# Substitutions in a nanobody against 2-aminomuconate deaminase

The target is 2-aminomuconate deaminase: MTSSNLQRELINPAGSEILYDNYHFSQGVKVGSSIWVSGQVGLNNNFQPADGIVAQTRIAFQSIESILKEAGATMADIVELTSFHIDLHGEIEAFSAVKDEYVARNYPAWTAVGVTQLAVPGLLVEIRAVAVLGSGKE

The starting nanobody, numbered sequentially rather than by an antibody scheme: EVQLVESGGGLVQPGRSLTLSCAASGFLSELNVVGWYRQAPGKQRELVAAISKGRASFADSVKGRFTISRDNAKNSIYLQMNSLRPEDTALYYCAAFEFDFPYITPYWGQGTQVTVSS

Computed backbone of the complex, before any changes:
Amino acid sequence: MTSSNLQRELINPAGSEILYDNYHFSQGVKVGSSIWVSGQVGLNNNFQPADGIVAQTRIAFQSIESILKEAGATMADIVELTSFHIDLHGEIEAFSAVKDEYVARNYPAWTAVGVTQLAVPGLLVEIRAVAVLGSGKE
Amino acid sequence: EVQLVESGGGLVQPGRSLTLSCAASGFLSELNVVGWYRQAPGKQRELVAAISKGRASFADSVKGRFTISRDNAKNSIYLQMNSLRPEDTALYYCAAFEFDFPYITPYWGQGTQVTVSS
């Protein structure tokens, strides 16, 4: 047990520094064993929304996975997901199929809500996660 | 308007080194945000290295082999590529980024080809 485990650790994987430096948020924040992952969206490598809900959802989950890996955690350590959808009723089935690829068992808490806008026009979904390091062990 | 010119690419044997240069005209001093990306045929453009406000970061595939540096007097960024491998073969792009919330707009150079083969 160390005295430093309550200090805030900022998680910003390689390449994400431009968001931290210019839009003033971290990709993740770790305090002790708890990890808050900022909402992730489906922007491609040119910072444009990827085409369609499946591609955007996959990108968002891949980003969550990368942030958790940088923090020393895995997707299995997710205890809570919150998803924000432009067309919840029209797209939830396709979204859920992708979610099952990334969150296959021992399911976390999940809130899914419809919203009128996300930050960049063309975004269809945003996913926020909270993880607790080691909580995914069975 | 930001214009970026890459140079230093070429054909090299595995295990050799190259230095890529990116010269910027116009603005870049205010943002201090540049990166190197690469695109192999049939692949998507991927990050290689970035400098943001003096902090460098690298893709896992190049860590320990590549370094990035900046010469503020020349408004230039350099990518030192050591221990080159065939999988490093790609068209290498310098990038700069413009921020206008909520958008991030990349500016790309024309690219410089790096080919690693025996």
């Amino acid at each position: 047990m160390t005295s430093s485990n309550l200090q805030r650790e900022l998680i910003n994987p390689a390449g994400s520094e431009i968001l931290y430096d210019n839009y003033h948020f971290s990709q993740g924040v770790k305090v002790g064993s708890s990890i808050w992952v900022s909402g992730q969206v489906g922007l491609n490598n040119n910072f444009q929304p990827a085409d369609g809900i499946v591609a955007q959802t996959r990108i968002a989950f891949q980003s969550i996975e990368s942030i958790l890996k940088e923090a020393g955690a895995t997707m299995a350590d997710i205890v809570e997901l919150t998803s924000f959808h432009i067309d919840l009723h029209g797209e939830i089935e396709a979204f859920s199929a992708v979610k099952d690829e990334y969150v296959a068992r021992n399911y976390p808490a999940w809130t899914a809500v419809g919203v009128t806008q996300l930050a960049v026009p063309g975004l269809l979904v945003e996913i926020r996660a909270v993880a607790v390091l080691g909580s995914g062990k069975e | 308007e930001v214009q970026l010119v890459e140079s230093g690419g070429g054909l090299v044997q595995p295990g050799r080194s190259l230095t890529l240069s990116c010269a910027a005209s116009g603005f870049l001093s205010e943002l201090n945000v540049v990166g190197w990306y690469r695109q192999a045929p049939g692949k998507q453009r991927e990050l290689v290295a970035a400098i943001s406000k003096g902090r460098a970061s690298f893709a896992d595939s190049v860590k320990g082999r590549f370094t990035i540096s900046r010469d503020n007097a020349k408004n230039s960024i350099y990518l030192q590529m050591n221990s080159l491998r065939p999988e490093d073969t790609a068209l290498y792009y310098c990038a700069a980024f413009e921020f206008d919330f909520p958008y991030i707009t990349p500016y790309w150079g024309q690219g410089t080809q790096v080919t690693v083969s025996s």

All structures and binding effects here are computed predictions, so experiments might tell a different story.

## S52R/P106S

The binder's Ser52, in CDR2, hydrogen-bonds to target Asp21 and rests against it, while its Pro106, in CDR3, only grazes target Asn46 and Phe47. What does S52R/P106S mean for binding?

Predicted binding is greatly reduced. The variant has no reliable placement on the target, so its contacts are unknown. Arginine may be too large for the serine's spot, but the two substitutions cannot be judged separately.

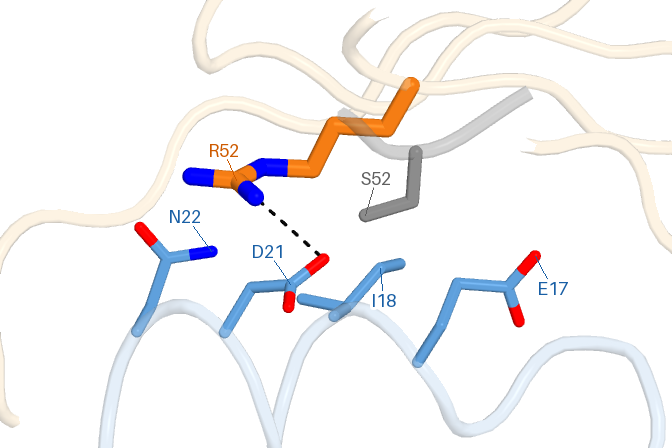
S52R near target Glu17, Ile18, Asp21 and Asn22, with the old side chain in gray, the new one in orange and the target in blue. Each close-up shows one of several predicted models, with close polar atoms joined by dashes; the description keeps to bonds found in a majority of the models.

## S52D

Back on the starting design, aspartate replaces the same serine beside target Asp21. Is S52D bad news for binding?

Yes, predicted binding suffers. Asp52 still touches Asp21, but hydrogen-bonds to target Asn22 instead. Nearby, the binder's Lys53 stops packing against Asp21. Placing two negative charges side by side, where there was a hydrogen bond, is the likely cost.

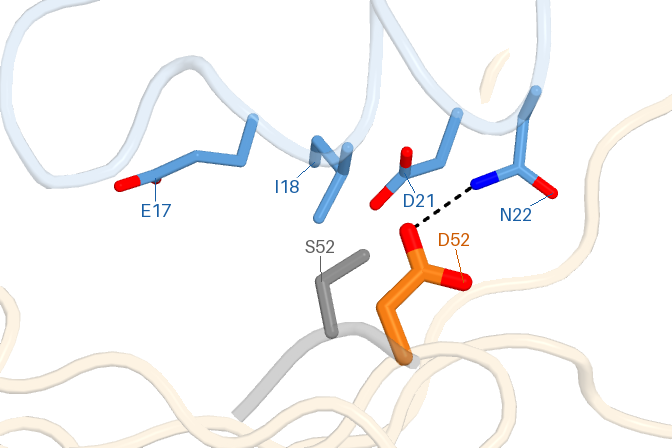
S52D beside target Glu17, Ile18, Asp21 and Asn22.

## D100R

Consider D100R, which reverses the charge of a CDR3 residue whose backbone hydrogen-bonds to target Tyr23. Does it raise, lower or preserve binding?

It roughly preserves predicted binding, and is not carried forward. Arg100 makes the same backbone bond, which probably explains why such a different side chain matters so little.

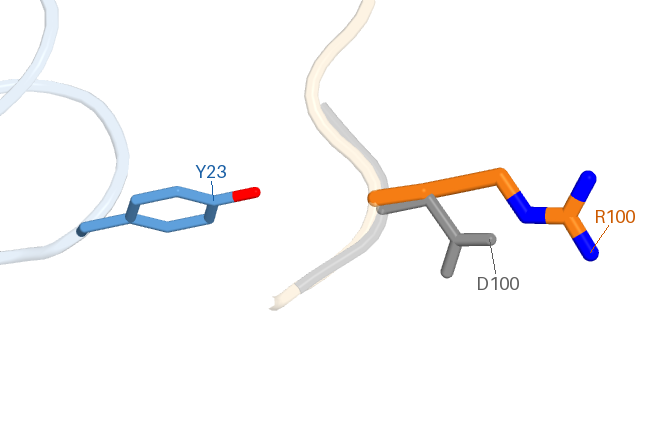
D100R next to target Tyr23.

## S57G

Ser57 in CDR2 hydrogen-bonds to target Glu17. What is the consequence of removing its side chain with S57G?

Modelled binding is reduced. Gly57 only brushes target Ala14 and Glu17. Over in CDR3, Asp100 loses its bond to target Tyr23, and Pro102 loses its packing against target Ala119 and Val120. Glycine offers Glu17 almost nothing to touch, and its flexibility may loosen the wider fit.

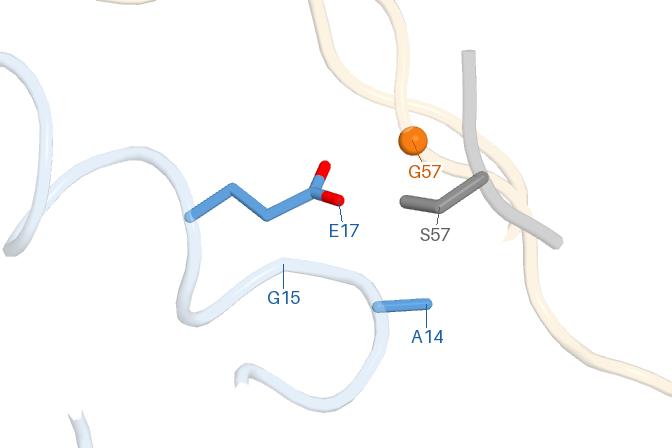
S57G with target Ala14, Gly15 and Glu17.

## P102I

Pro102 in CDR3 lies against Ala119 and Val120 in a target loop. Does P102I hurt binding?

Yes, binding is predicted to weaken. Ile102 makes only glancing contact with that loop and with target Tyr23, and the binder's Phe101 no longer packs against Tyr23. The proline ring probably holds CDR3 in a shape that isoleucine cannot maintain.

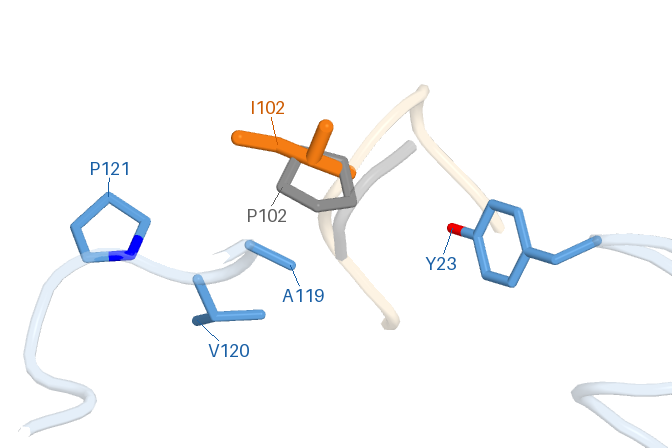
P102I among target Tyr23, Ala119, Val120 and Pro121.

## I104L

Ile104 in CDR3 nestles against target Leu19, Tyr23 and Phe47. Does I104L, which just moves a branch in the side chain, strengthen, weaken or maintain binding?

Computed binding stays about the same, so the starting sequence remains the best design so far. Leu104 keeps Phe47 and trades the other partners for target Ile18. The binder's Asp100 and Phe101 lose their backbone bonds to Tyr23 and its Pro102 leaves target Val120, while its Asn32 gains contact with target Asn22. This hydrophobic patch seems to accept either isomer, though the contacts do not explain why the losses cost so little.

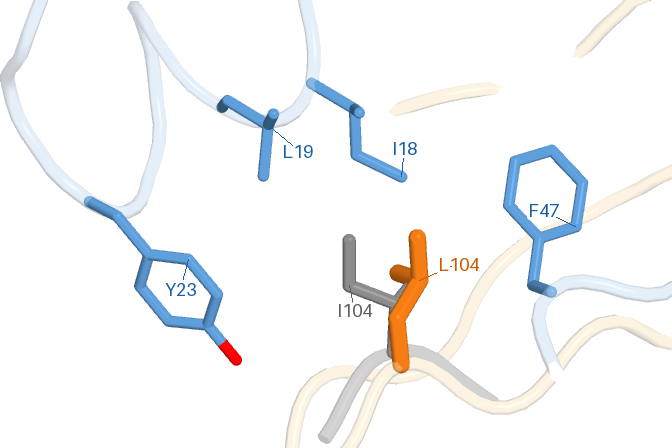
I104L with target Ile18, Leu19, Tyr23 and Phe47.

## S52K

S52K puts a positive lysine in place of the binder serine that hydrogen-bonds to the negative target Asp21. How does binding respond?

Predicted binding falls, and the variant settles into no dependable pose. Opposite charges look attractive on paper, but a long lysine may simply not fit where a short serine already reaches its partner.

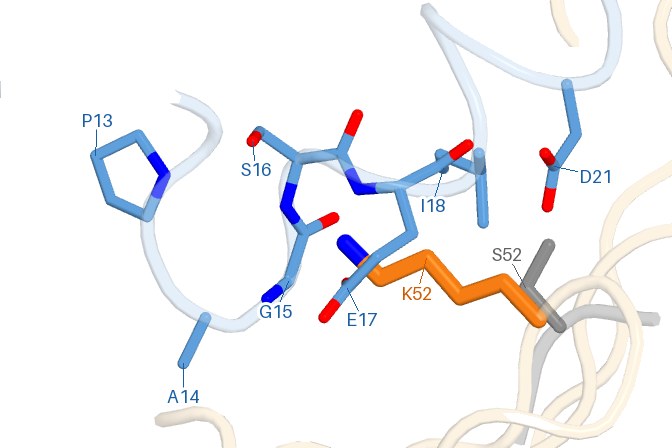
S52K laid onto the earlier design's pose, near target residues including Glu17, Ile18 and Asp21.

## S52V

Valine is much closer in size to the binder's Ser52, which both touches and hydrogen-bonds to target Asp21. Is S52V a setback for binding?

Yes, modelled binding drops. Val52 still rests against Asp21 but has no hydroxyl to bond with it. With the other contacts unchanged, this suggests that the hydrogen bond itself matters.

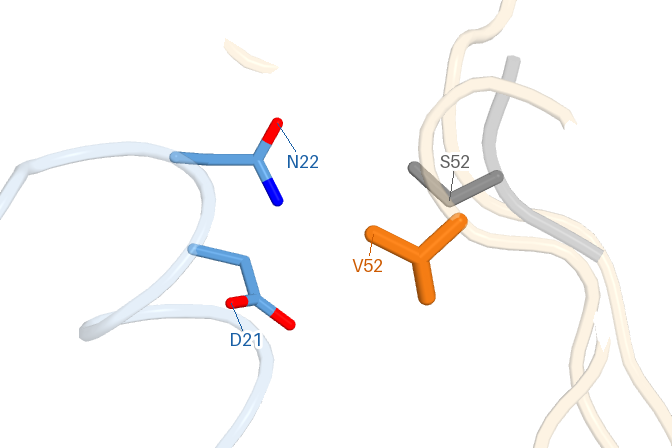
S52V beside target Asp21 and Asn22, with the old binder laid onto the new pose.

## P102L

Take P102L, which puts leucine where the binder's proline meets target Ala119 and Val120. Does binding go up, go down or hold?

It is predicted to go down. Leu102 hardly reaches either residue. Its CDR3 neighbours give way too: Asp100 loses its bond to target Tyr23, Phe101 its packing on Tyr23, and Tyr103 its contact with Val120. As with isoleucine, a larger hydrophobic side chain seems a poor replacement for proline's rigidity.

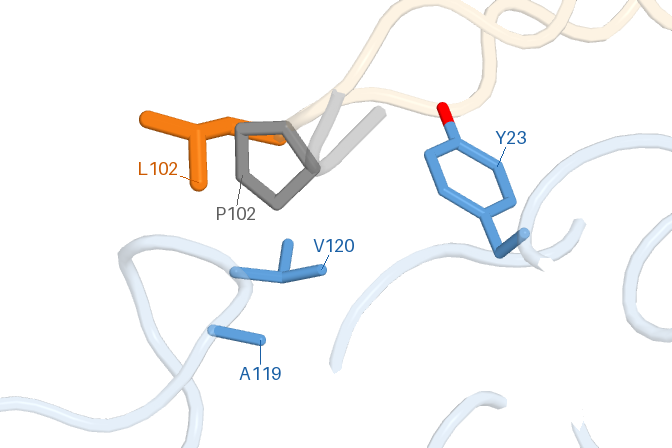
P102L near target Tyr23, Ala119 and Val120.

## K53A/S57I

In CDR2 of the starting design, Lys53 leans on target Asp21 and hydrogen-bonds to its backbone, while Ser57 hydrogen-bonds to target Glu17. What does K53A/S57I do to binding?

Predicted binding is greatly enhanced, and this variant becomes the best design so far. Those hydrogen bonds disappear, but Ala53 still touches Asp21 and Ile57 packs against Glu17.

Glutamate has a nonpolar stretch below its charged tip, which isoleucine may cover well. Together with the glycine result, this suggests that position 57 benefits from a side chain that reaches Glu17, polar or not. Neither substitution is tested alone, however, so the gain belongs to the pair.

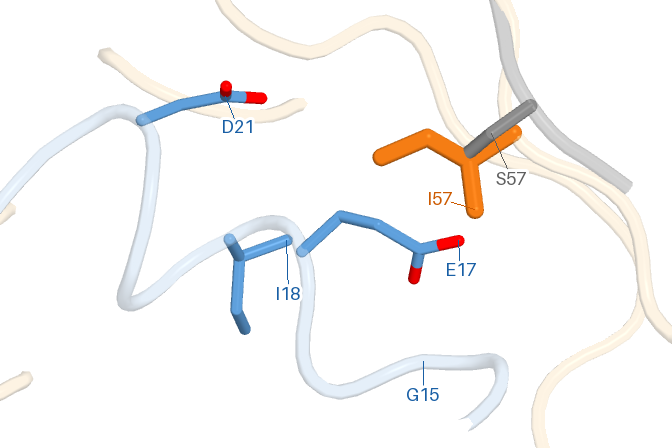
S57I near target Gly15, Glu17, Ile18 and Asp21, with the old binder laid onto the new pose.

## F97M

With K53A/S57I in place, methionine replaces Phe97, a CDR3 residue that sits against target Phe47. Is F97M bad news for binding?

No, predicted binding rises, and the substitution is kept. Met97 still meets Phe47, and its flexible chain may fit that ring more comfortably. Elsewhere, the binder's Gln44 gains a hydrogen bond to target Asn45, which may help, although its Asp60 comes near the similarly charged target Glu70.

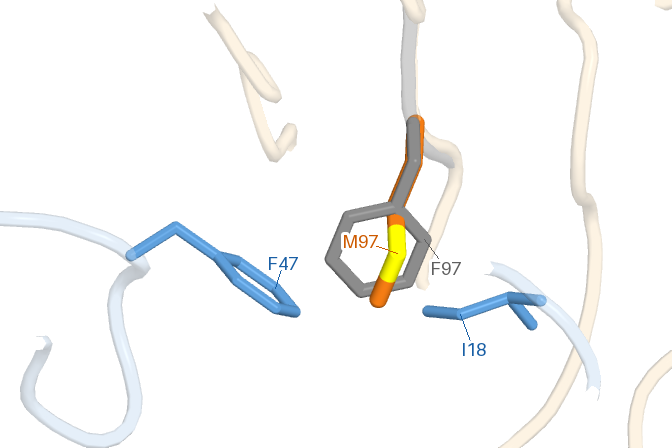
F97M with target Ile18 and Phe47.

## F99L

Consider F99L on this updated design, where Phe99 in CDR3 spans target Ile18, Asn22 and Tyr23. Does it raise, lower or preserve binding?

It lowers predicted binding, so phenylalanine stays. Leu99 holds on to Asn22 and Tyr23 but misses Ile18. Hydrogen bonds from binder Asn32 to Asn22 and from binder Ser52 to target Asp21 also go, as does the packing of binder Ile104 on Tyr23. The broad aromatic ring probably helps seat the nanobody along this target helix.

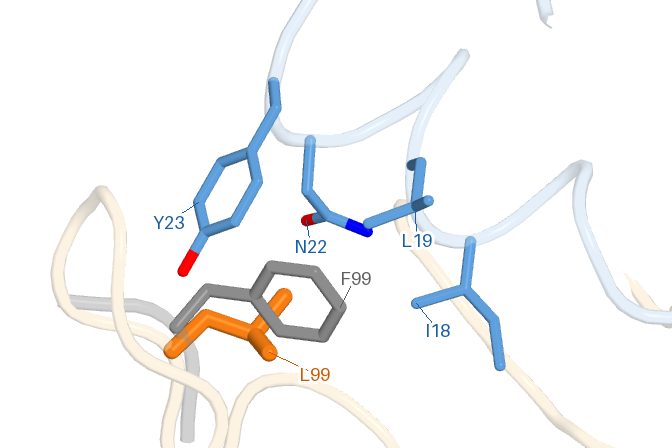
F99L against target Ile18, Leu19, Asn22 and Tyr23.

## S52H/F99M

In the best design so far, Ser52 hydrogen-bonds to target Asp21 and Asn22, and Phe99 covers target Ile18, Asn22 and Tyr23. What is the effect of S52H/F99M?

Computed binding is sharply reduced, and the pair is dropped. No trustworthy pose emerges to show why. Both positions are sensitive to other single substitutions, so either change, or both, could be responsible.

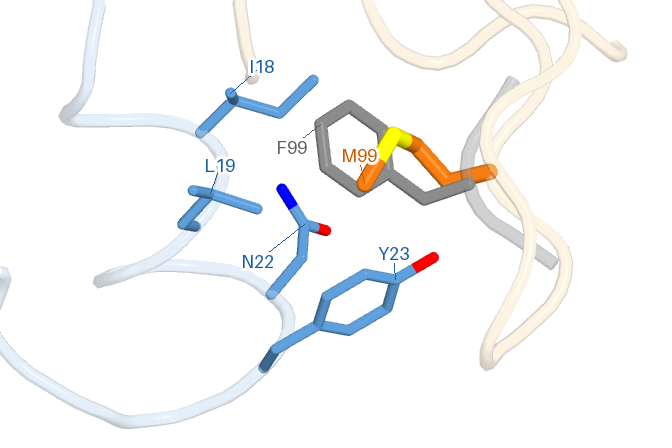
F99M with target Ile18, Leu19, Asn22 and Tyr23.

## F99G/P106A

This variant removes the binder's Phe99 ring from target Ile18, Asn22 and Tyr23, and replaces its Pro106, which now packs against target Asn46 and Phe47. Does F99G/P106A harm binding?

Yes, predicted binding suffers badly, and neither substitution is kept. The complex is too uncertain for its contacts to be read. Glycine plausibly leaves a gap against the helix, while alanine may relax CDR3, but their shares of the loss are unknown.

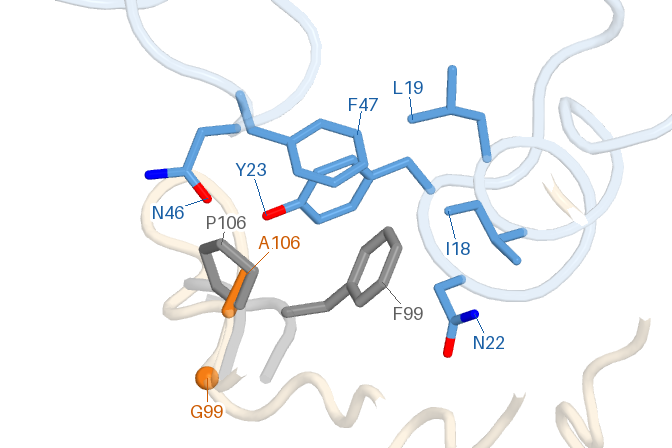
F99G/P106A laid onto the earlier design's pose, with target Ile18, Leu19, Asn22, Tyr23, Asn46 and Phe47.

## L31M

Leu31 in CDR1 makes no lasting contact with the target. Does L31M strengthen, weaken or maintain binding?

It strengthens predicted binding and is carried forward. Met31 makes no steady contact either, and the binder's Ala53 stops touching target Asp21. The contacts do not explain the gain.

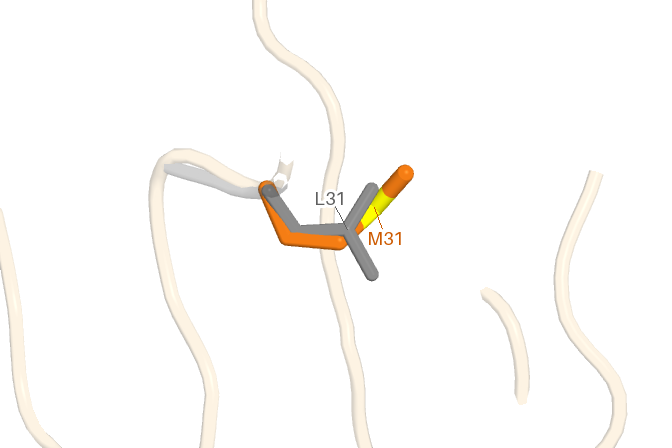
L31M, with no target residue close enough to be drawn.

## L31M/K53A/S57I/F97M

The best design overall combines these four substitutions. Its interface is modelled with confidence, and its predicted binding is far better than that of the starting nanobody.

Its sequence is: EVQLVESGGGLVQPGRSLTLSCAASGFLSEMNVVGWYRQAPGKQRELVAAISAGRAIFADSVKGRFTISRDNAKNSIYLQMNSLRPEDTALYYCAAMEFDFPYITPYWGQGTQVTVSS

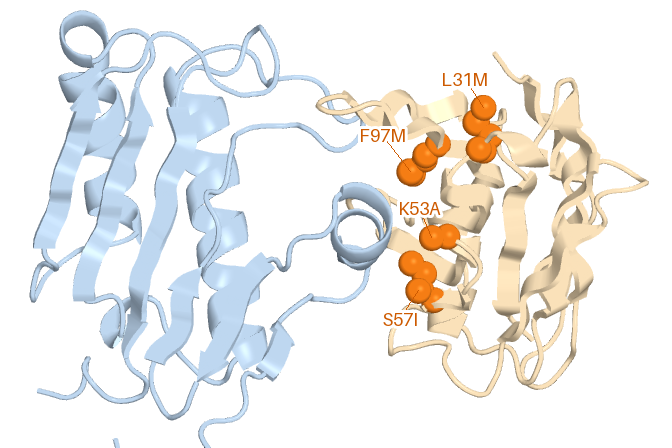
The whole final complex, with the target in pale blue, the binder in pale orange and the side chains that differ from the start as orange spheres.

## What this target wants from a binder

The predictions favor a binder that grips the target's helical stretch from Glu17 to Tyr23. In CDR2, that means a small hydroxyl side chain, Ser52, bonding to target Asp21 and Asn22, with Arg55 forming a salt bridge to Asp21. A small Ala53 and a hydrophobic Ile57 against target Glu17 are favored as a pair.

In CDR3, they favor aromatic Phe99 across the helix and rigid Pro102 against target Ala119 and Val120, with the surrounding backbone bonding to target Tyr23. Target Phe47 is met by the binder's nonpolar Met97, Ile104 and Pro106. Leucine does about as well at binder position 104, as does arginine at 100, and methionine is preferred at 31 for no evident reason.

The predictions argue against charged, bulky or purely nonpolar side chains at binder position 52, glycine at 57, giving up the ring at 99, and trading Pro102 for a branched hydrophobic residue.